Mutating a helical minibinder against a PPOX class oxidoreductase

The target is a bacterial TIGR03668 family PPOX class F420-dependent oxidoreductase.

Target sequence: MTARDRGASRDTARGDALGPEARDVLDRHRVAHLATADRGGVPHVVPLCYARDGDMLYFVIDAKPKRRTGTALKRMRNLLENPAVALVVDDYDEDWTRLAYVLVHGRAAVVTDATEARRALGALRAKYPQYRAMDLDGPEHPVVRVSVEHVHLWRAS

Starting binder: NEESEEEEEKEEIIKVLLKQFIEEVKKVSKKAKKKGSKKEALAEIKYALSVILTLAKMFLNEQ

Structure prediction before any mutation:
Amino acid sequence: MTARDRGASRDTARGDALGPEARDVLDRHRVAHLATADRGGVPHVVPLCYARDGDMLYFVIDAKPKRRTGTALKRMRNLLENPAVALVVDDYDEDWTRLAYVLVHGRAAVVTDATEARRALGALRAKYPQYRAMDLDGPEHPVVRVSVEHVHLWRAS
Amino acid sequence: NEESEEEEEKEEIIKVLLKQFIEEVKKVSKKAKKKGSKKEALAEIKYALSVILTLAKMFLNEQ
Repeated sequence: MTARDRGASRDTARGDALGPEARDVLDRHRVAHLATADRGGVPHVVPLCYARDGDMLYFVIDAKPKRRTGTALKRMRNLLENPAVALVVDDYDEDWTRLAYVLVHGRAAVVTDATEARRALGALRAKYPQYRAMDLDGPEHPVVRVSVEHVHLWRAS
Repeated sequence: NEESEEEEEKEEIIKVLLKQFIEEVKKVSKKAKKKGSKKEALAEIKYALSVILTLAKMFLNEQ
């Protein structure tokens, strides 16, 4: 069975990318895997916590400055060089008739609007209680927006 | 020639960050003309610049 049978109806230039089922799946999952690439197309994939607000997905640079090394830095370098990103959440089950995933293609940008950043952080704190105890307000912890361009919902059955 | 390529990558990242700042200033300027609040506009620009600085510092501390 192909994802086309169960996925979003189509990509559109209007930006109406997330249907209700995809939104529900994205809201229920706690960890997504984000793919970024440098200018040369070298891929990089890491897990992250994220939250949805409308047709946008957000994450925050939650590490303190001294901890912004390695994969955290590479992800940021990649998305600044190449805003094209992909994000996947999936259900694995030993009963393979229950397999599913949601694949998002989009563009990443750093949020430079304080109101949007505050709203995004609010969505993240609503989803992850752990963020409520962290001092993440303000520009020292930038927020990244993923603008959804295409959604592919796949189910085995 | 890796060192030269790395410096070009950093320059391109700085250009992206500066372009994003310019676009934010343009947007805030249009909004301020409609509302007439210079203090609110300056606060928005300060936030955007602070974000840009944070990101630049990440690359300066790259090891």

All structures and effects on binding described here are computed predictions, and none has been tested experimentally.

The first candidate changes the binder by Glu12→Arg + Glu24→Ser + Thr54→Arg + Phe59→Arg. Glu12 grazes target Arg39, Glu24 and Thr54 hydrogen-bond to target Thr112 and the Pro139 backbone respectively, and Phe59 covers target Leu73, Met76, Arg77 and Leu80. Predicted binding is reduced. Arg54 gains a salt bridge to target Glu140, but Arg12 meets a like charge and Arg59 touches only Arg77. Putting charge on that largely hydrophobic patch may contribute. The starting design remains the parent, the best so far.

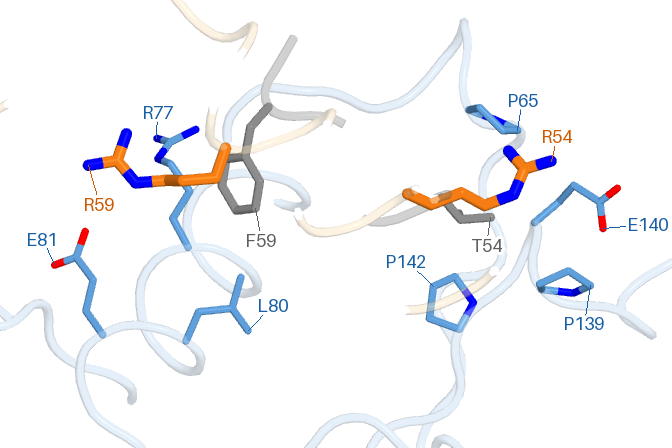
Thr54→Arg and Phe59→Arg near target Arg77, Leu80 and Glu140, with old side chains gray, new ones orange and target residues blue. Here and below, any dashes link polar atoms that lie close in one sampled model; the text goes by what most predictions agree on, which may be fewer bonds.

Val28→Thr alters a binder residue with no lasting target contact. Predicted binding is essentially unchanged, and the mutation is dropped. The threonine also stays off the target, which probably explains the indifference.

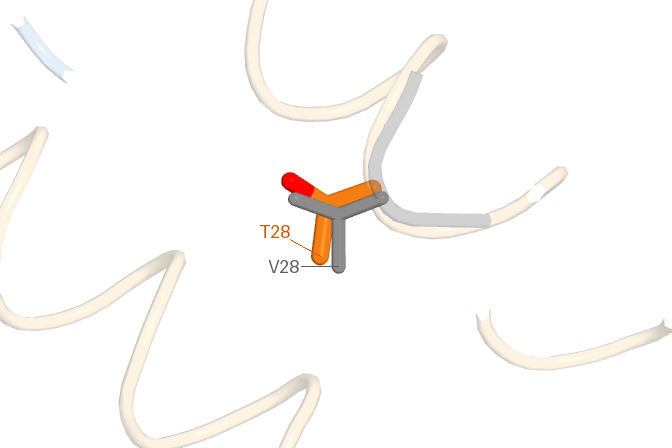
Val28→Thr, with no target residue near enough to draw.

In Glu12→Phe + Leu55→Phe, the old glutamate brushes target Arg39 and the leucine rests on target Val110. This candidate comes out behind in the prediction. Phe12 lies against target Arg39 and Glu81, while Phe55 adds target Met76, Leu80 and Pro142. These wider contacts do not explain the loss.

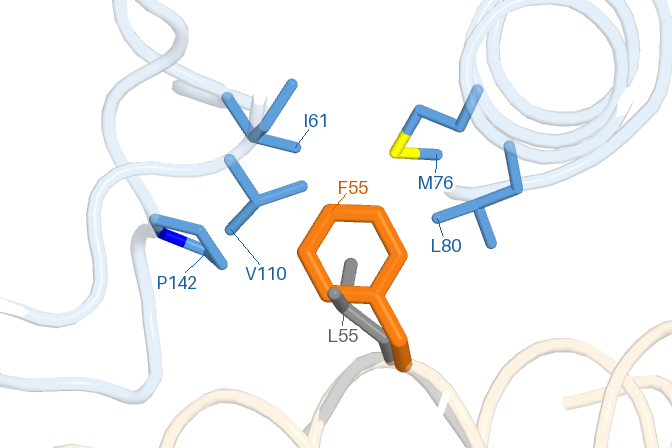
Leu55→Phe among target Met76, Leu80, Val110 and Pro142.

Glu62→Asp shortens a binder loop residue that touches target Leu73 and forms a salt bridge with target Arg77. The prediction hardly moves, so the parent stays. Aspartate keeps Leu73 but loses the bridge, which may be dispensable or offset by a new one between binder Glu12 and target Arg39.

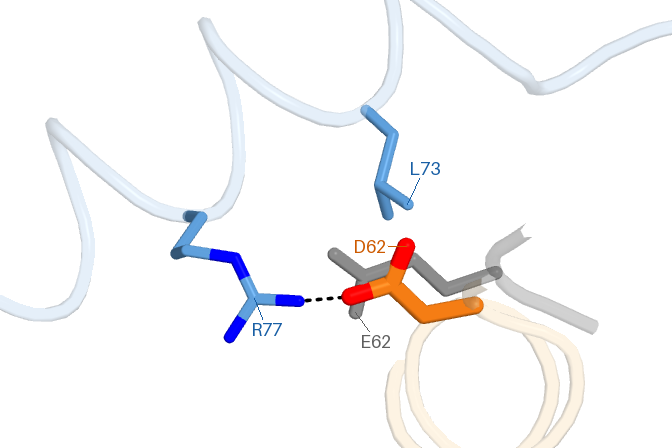
Glu62→Asp beside target Leu73 and Arg77.

Tyr47→Lys replaces a ring on the binder's second helix that nestles among target Thr112, Asp113, Ala114, Ala117, Gly138 and Pro139. Predicted binding is sharply reduced, and no reliable complex emerges. A slender, charged lysine presumably cannot replace the ring's broad packing surface.

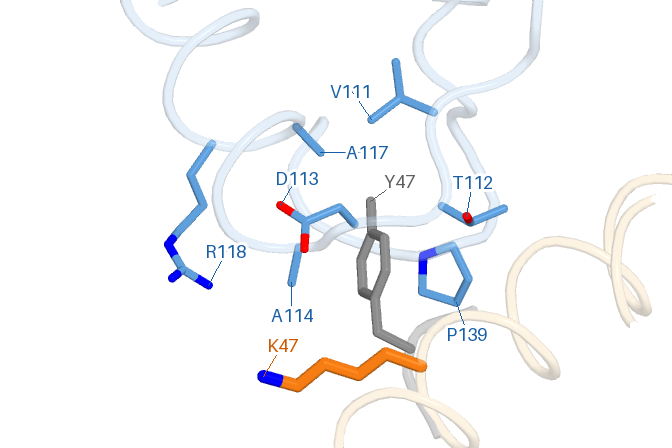
Tyr47→Lys near target Thr112, Ala114, Ala117 and Pro139.

Next comes Glu12→Gln + Glu44→Arg + Thr54→Gln + Leu55→Phe. The glutamates sit near target Arg39 and Asp113 respectively, Thr54 bonds to the target's Pro139 backbone, and Leu55 meets target Val110. The candidate falls far behind in the prediction. Arg44 pairs with Asp113, but Gln54 loses the hydrogen bond and its contact with target Pro142. That loss and the bulkier Phe55 are both suspects.

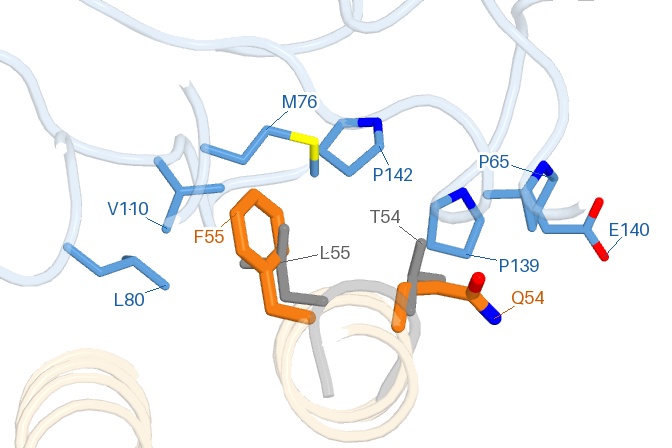
Leu55→Phe and Thr54→Gln with target Val110, Pro139, Glu140 and Pro142.

Tyr47→Ile + Val51→Tyr moves the aromatic ring one helical turn along. Both old residues touch target Pro139, and Val51 also meets target Pro142. Predicted binding is greatly reduced, leaving the binder's placement uncertain. The swap may empty one site while overfilling the other.

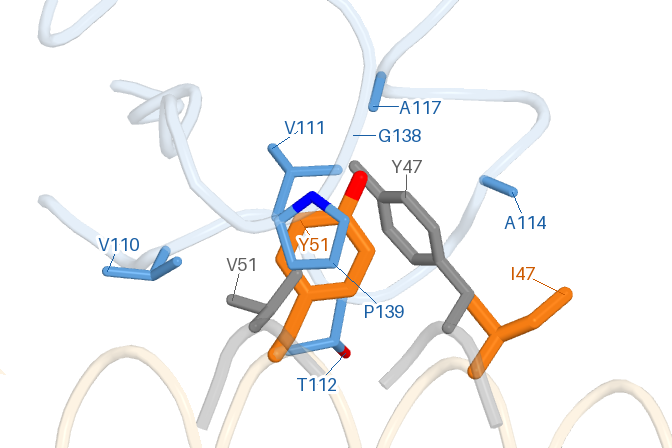
Tyr47→Ile and Val51→Tyr near target Val110, Thr112 and Pro139.

Glu12→Trp + Val16→Ile + Ala48→Tyr + Met58→Val spans both helices. Glu12 and Val16 skim target Arg39 and Leu80 respectively, Ala48 faces target Thr112, and Met58 lies among target Arg68, Leu73 and Met76. The prediction puts this far behind the parent, without a trustworthy binding mode. Crowding at 48 or lost reach at 58 could contribute, but neither is isolated.

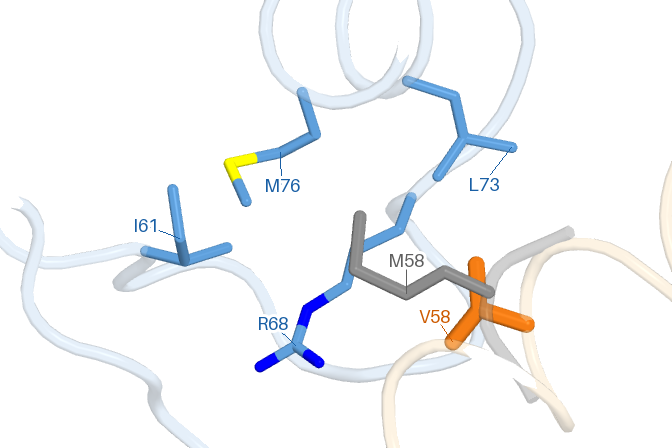
Met58→Val among target Ile61, Arg68, Leu73 and Met76.

Glu24→Arg reverses a charge on the first helix, where the glutamate hydrogen-bonds to target Thr112 and lies close to target Asp113. Predicted binding is improved, and this becomes the parent. Arg24 lies against both residues and forms a salt bridge with Asp113. Turning repulsion into attraction likely outweighs the lost hydrogen bond.

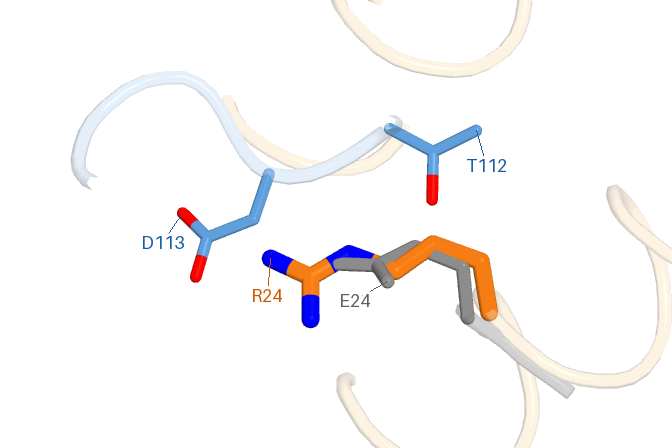
Glu24→Arg beside target Thr112 and Asp113.

Val51→Ile adds one carbon to the side chain resting on target Pro139 and Pro142. Predicted binding is drastically reduced, and the binder can no longer be placed with confidence. The fit against these rigid prolines seems to leave no spare room.

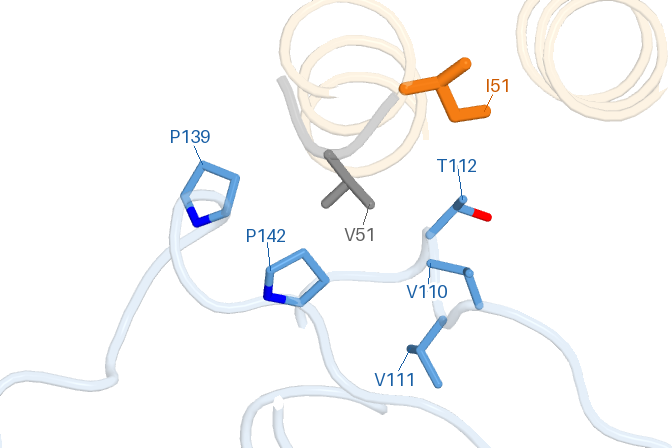
Val51→Ile, laid onto the parent's pose, near target Val110, Pro139 and Pro142.

Val51→Phe + Glu62→Tyr changes the same valine along with the binder glutamate that contacts target Leu73 and Arg77. It comes out far behind in the prediction, with no dependable complex. Since isoleucine alone is so costly, the ring at 51 is the likelier cause.

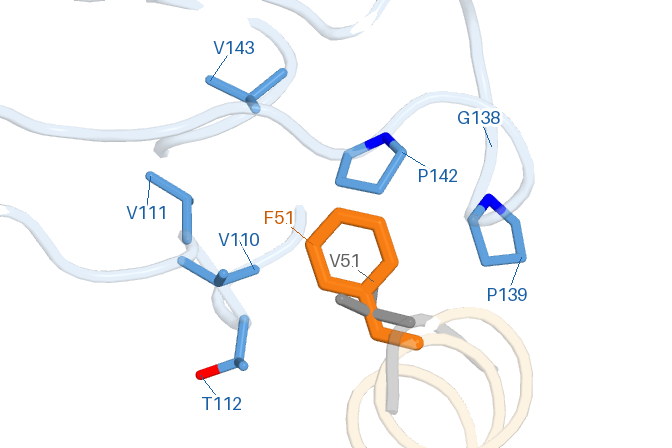
Val51→Phe near target Val110, Pro139 and Pro142.

Ile13→Leu shifts the branch point of a first-helix side chain touching target Leu80. Predicted binding stays about the same, and the parent is retained. Leucine also reaches target Arg77 and Glu81, apparently to little effect.

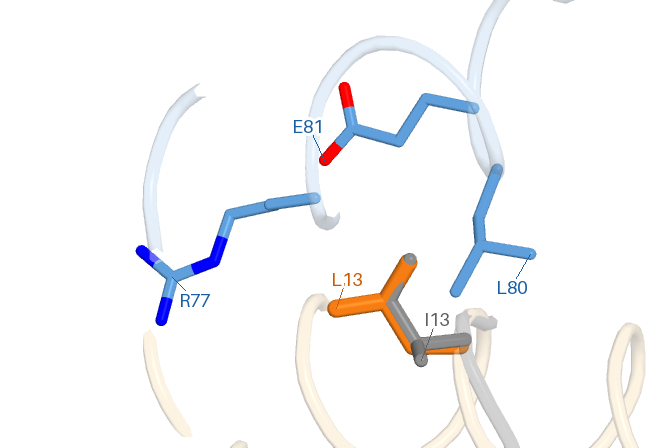
Ile13→Leu against target Arg77, Leu80 and Glu81.

In Gln20→Ile + Ser50→Gly, the glutamine lightly touches target Leu80 and Val110, and the serine sits against target Pro139. The pair comes out ahead in the prediction, and both mutations are carried forward. Ile20 only grazes target Leu80 and Thr112, and Gly50 scarcely meets Pro139. A less polar edge or more room for the proline might help, but the contacts offer no clear explanation.

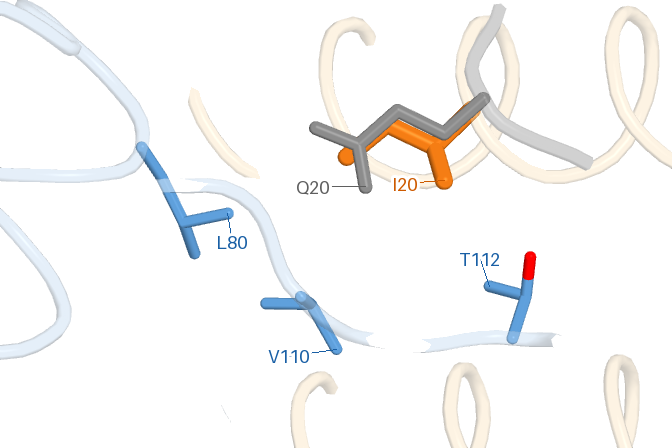
Gln20→Ile near target Leu80, Val110 and Thr112.

Ile13→Leu + Val16→Ile + Arg24→Gln + Phe59→Val changes three residues around target Leu80, plus the partner of target Asp113. Predicted binding is roughly unchanged, so none is kept. Gln24 trades the salt bridge for a hydrogen bond to target Thr112, while Val59 gives up the ring's packing and bonds through its backbone to target Arg77. Gains and losses may cancel.

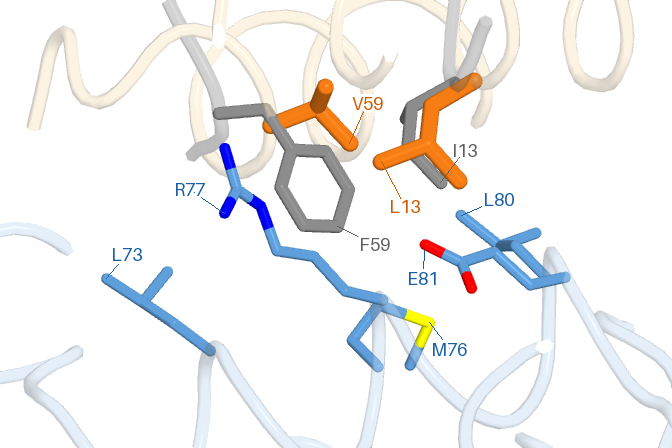
Ile13→Leu and Phe59→Val with target Leu73, Arg77 and Leu80.

Another candidate combines Glu6→Phe + Ile13→Met + Tyr47→His + Ala48→Leu. Glu6 has no stable partner, Ile13 contacts target Arg77, Leu80 and Glu81, Tyr47 sits between the target's Ala114 and Pro139 segments, and Ala48 brushes target Thr112. Predicted binding is strongly reduced. His47 retains only Ala114 and Pro139, so losing the tyrosine again looks costly, though the other mutations may share the blame.

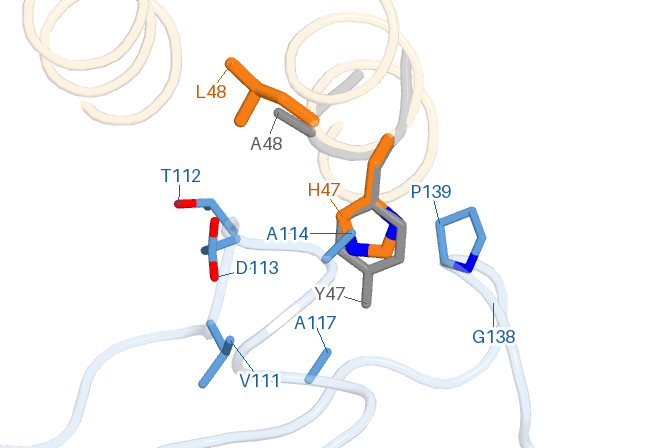
Tyr47→His and Ala48→Leu near target Thr112, Ala114 and Pro139.

With Ile20→Phe + Gly50→Tyr + Val51→Met + Phe59→Tyr, every replacement is larger. In the parent, Ile20 skims target Leu80, Phe59 covers it, and Gly50 and Val51 face target Pro139. The candidate lands far behind in the prediction. The binder docks differently, with Phe20 against target Leu80, Val110 and Thr112, Met51 off target Pro142, and neither new tyrosine engaged. Bulk beside the prolines may force the shift.

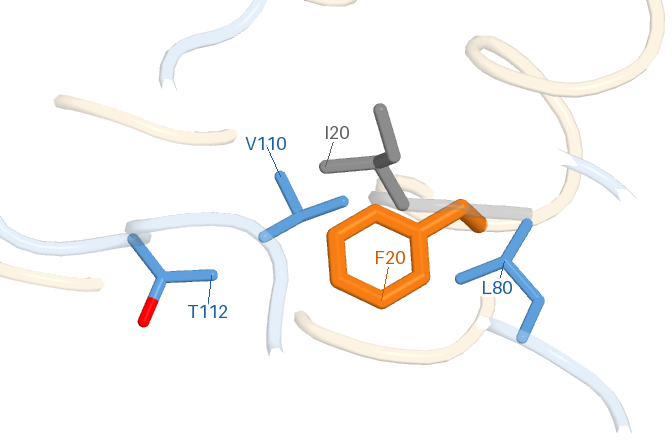
Ile20→Phe near target Leu80, Val110 and Thr112, with the parent laid onto the new pose.

Glu9→Arg reverses a first-helix charge that has no persistent contact in this parent. There is little change in predicted binding, and the parent stands. Arg9 forms a salt bridge with target Glu81 but approaches target Arg39 and Arg77, so attraction and repulsion plausibly balance.

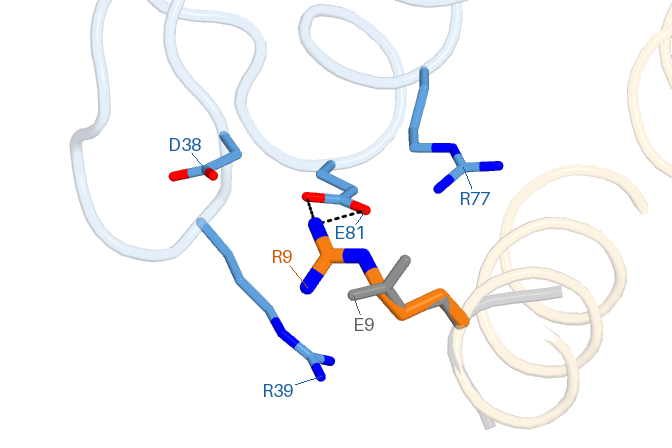
Glu9→Arg among target Arg39, Arg77 and Glu81.

Glu9→Arg + Ile13→Leu + Val16→Ile + Phe59→Ile joins that reversal to changes in three residues contacting target Leu80. Predicted binding is improved, and all four pass into the new parent. Arg9 pairs with target Glu81, Leu13 and Ile16 hold Leu80, and Ile59 makes only glancing contact. Binder Glu6 gains a salt bridge to target Arg77, and binder Gln63 reaches target Lys66. Arg9 and Leu13 were each neutral alone, so the gain may come from the other two or from the combination.

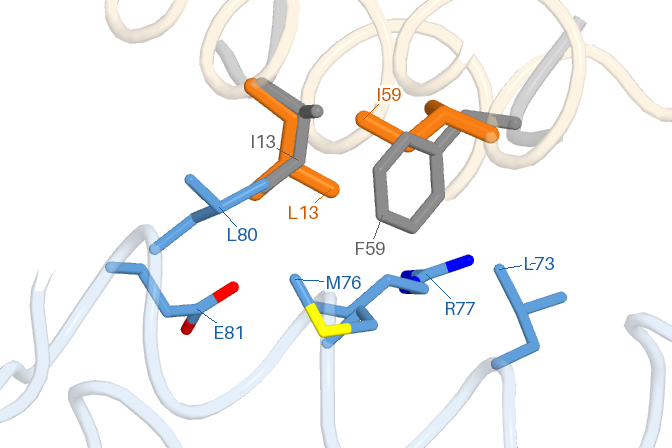
Ile13→Leu and Phe59→Ile with target Leu73, Arg77 and Leu80.

Glu12→Trp + Ala48→Asn + Met58→Arg + Gln63→Val follows. Glu12 and Ala48 graze target Arg39 and Thr112 respectively, Met58 sits among target Arg68, Ala72, Leu73 and Met76, and Gln63 hydrogen-bonds to the target's Lys66 backbone. Predicted binding is heavily reduced. Arg58 finds a salt bridge with target Asp62, while Val63 loses hold of the target. Partly burying a charge and giving up the loop contact could each be costly.

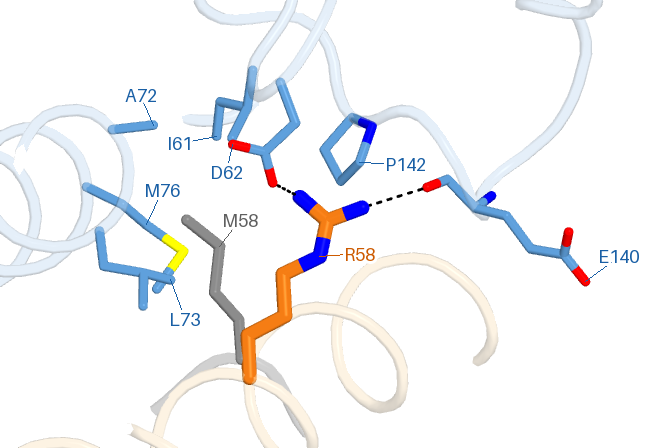
Met58→Arg near target Asp62, Leu73, Met76 and Glu140.

The best design overall carries Glu9→Arg + Ile13→Leu + Val16→Ile + Gln20→Ile + Glu24→Arg + Ser50→Gly + Phe59→Ile. It comes out far ahead of the start in the prediction, with a confidently modeled interface.

Final binder: NEESEEEERKEELIKILLKIFIERVKKVSKKAKKKGSKKEALAEIKYALGVILTLAKMILNEQ

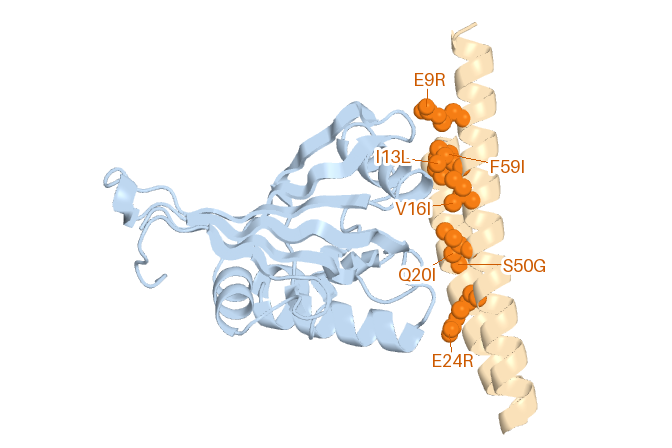
The final complex, with the target pale blue, the binder pale orange and side chains that differ from the start as orange spheres.

The predictions favor keeping the core of the binder's second helix. The firmest evidence is for Tyr47, with its broad ring, and Val51, small enough to fit against target Pro139 and Pro142. Thr54 bonding to the Pro139 backbone, Leu55 on target Val110, an uncharged Met58 by target Leu73 and Met76, and Gln63 on target Lys66 also look worth keeping, although they were changed only in combinations.

On the first helix, the predictions favor arginine at 24 opposite target Asp113, and aliphatic residues at 13, 16 and 17 around target Leu80. Ile20 with Gly50 helps as a pair, and position 59 need not be aromatic. They disfavor enlarging Val51, replacing Tyr47 and facing Asp113 with an acid at 24. Less certainly, they disfavor bulk at 48 or 55, arginine at 58 or 59, and replacing Glu12, even when the new side chain makes more contacts.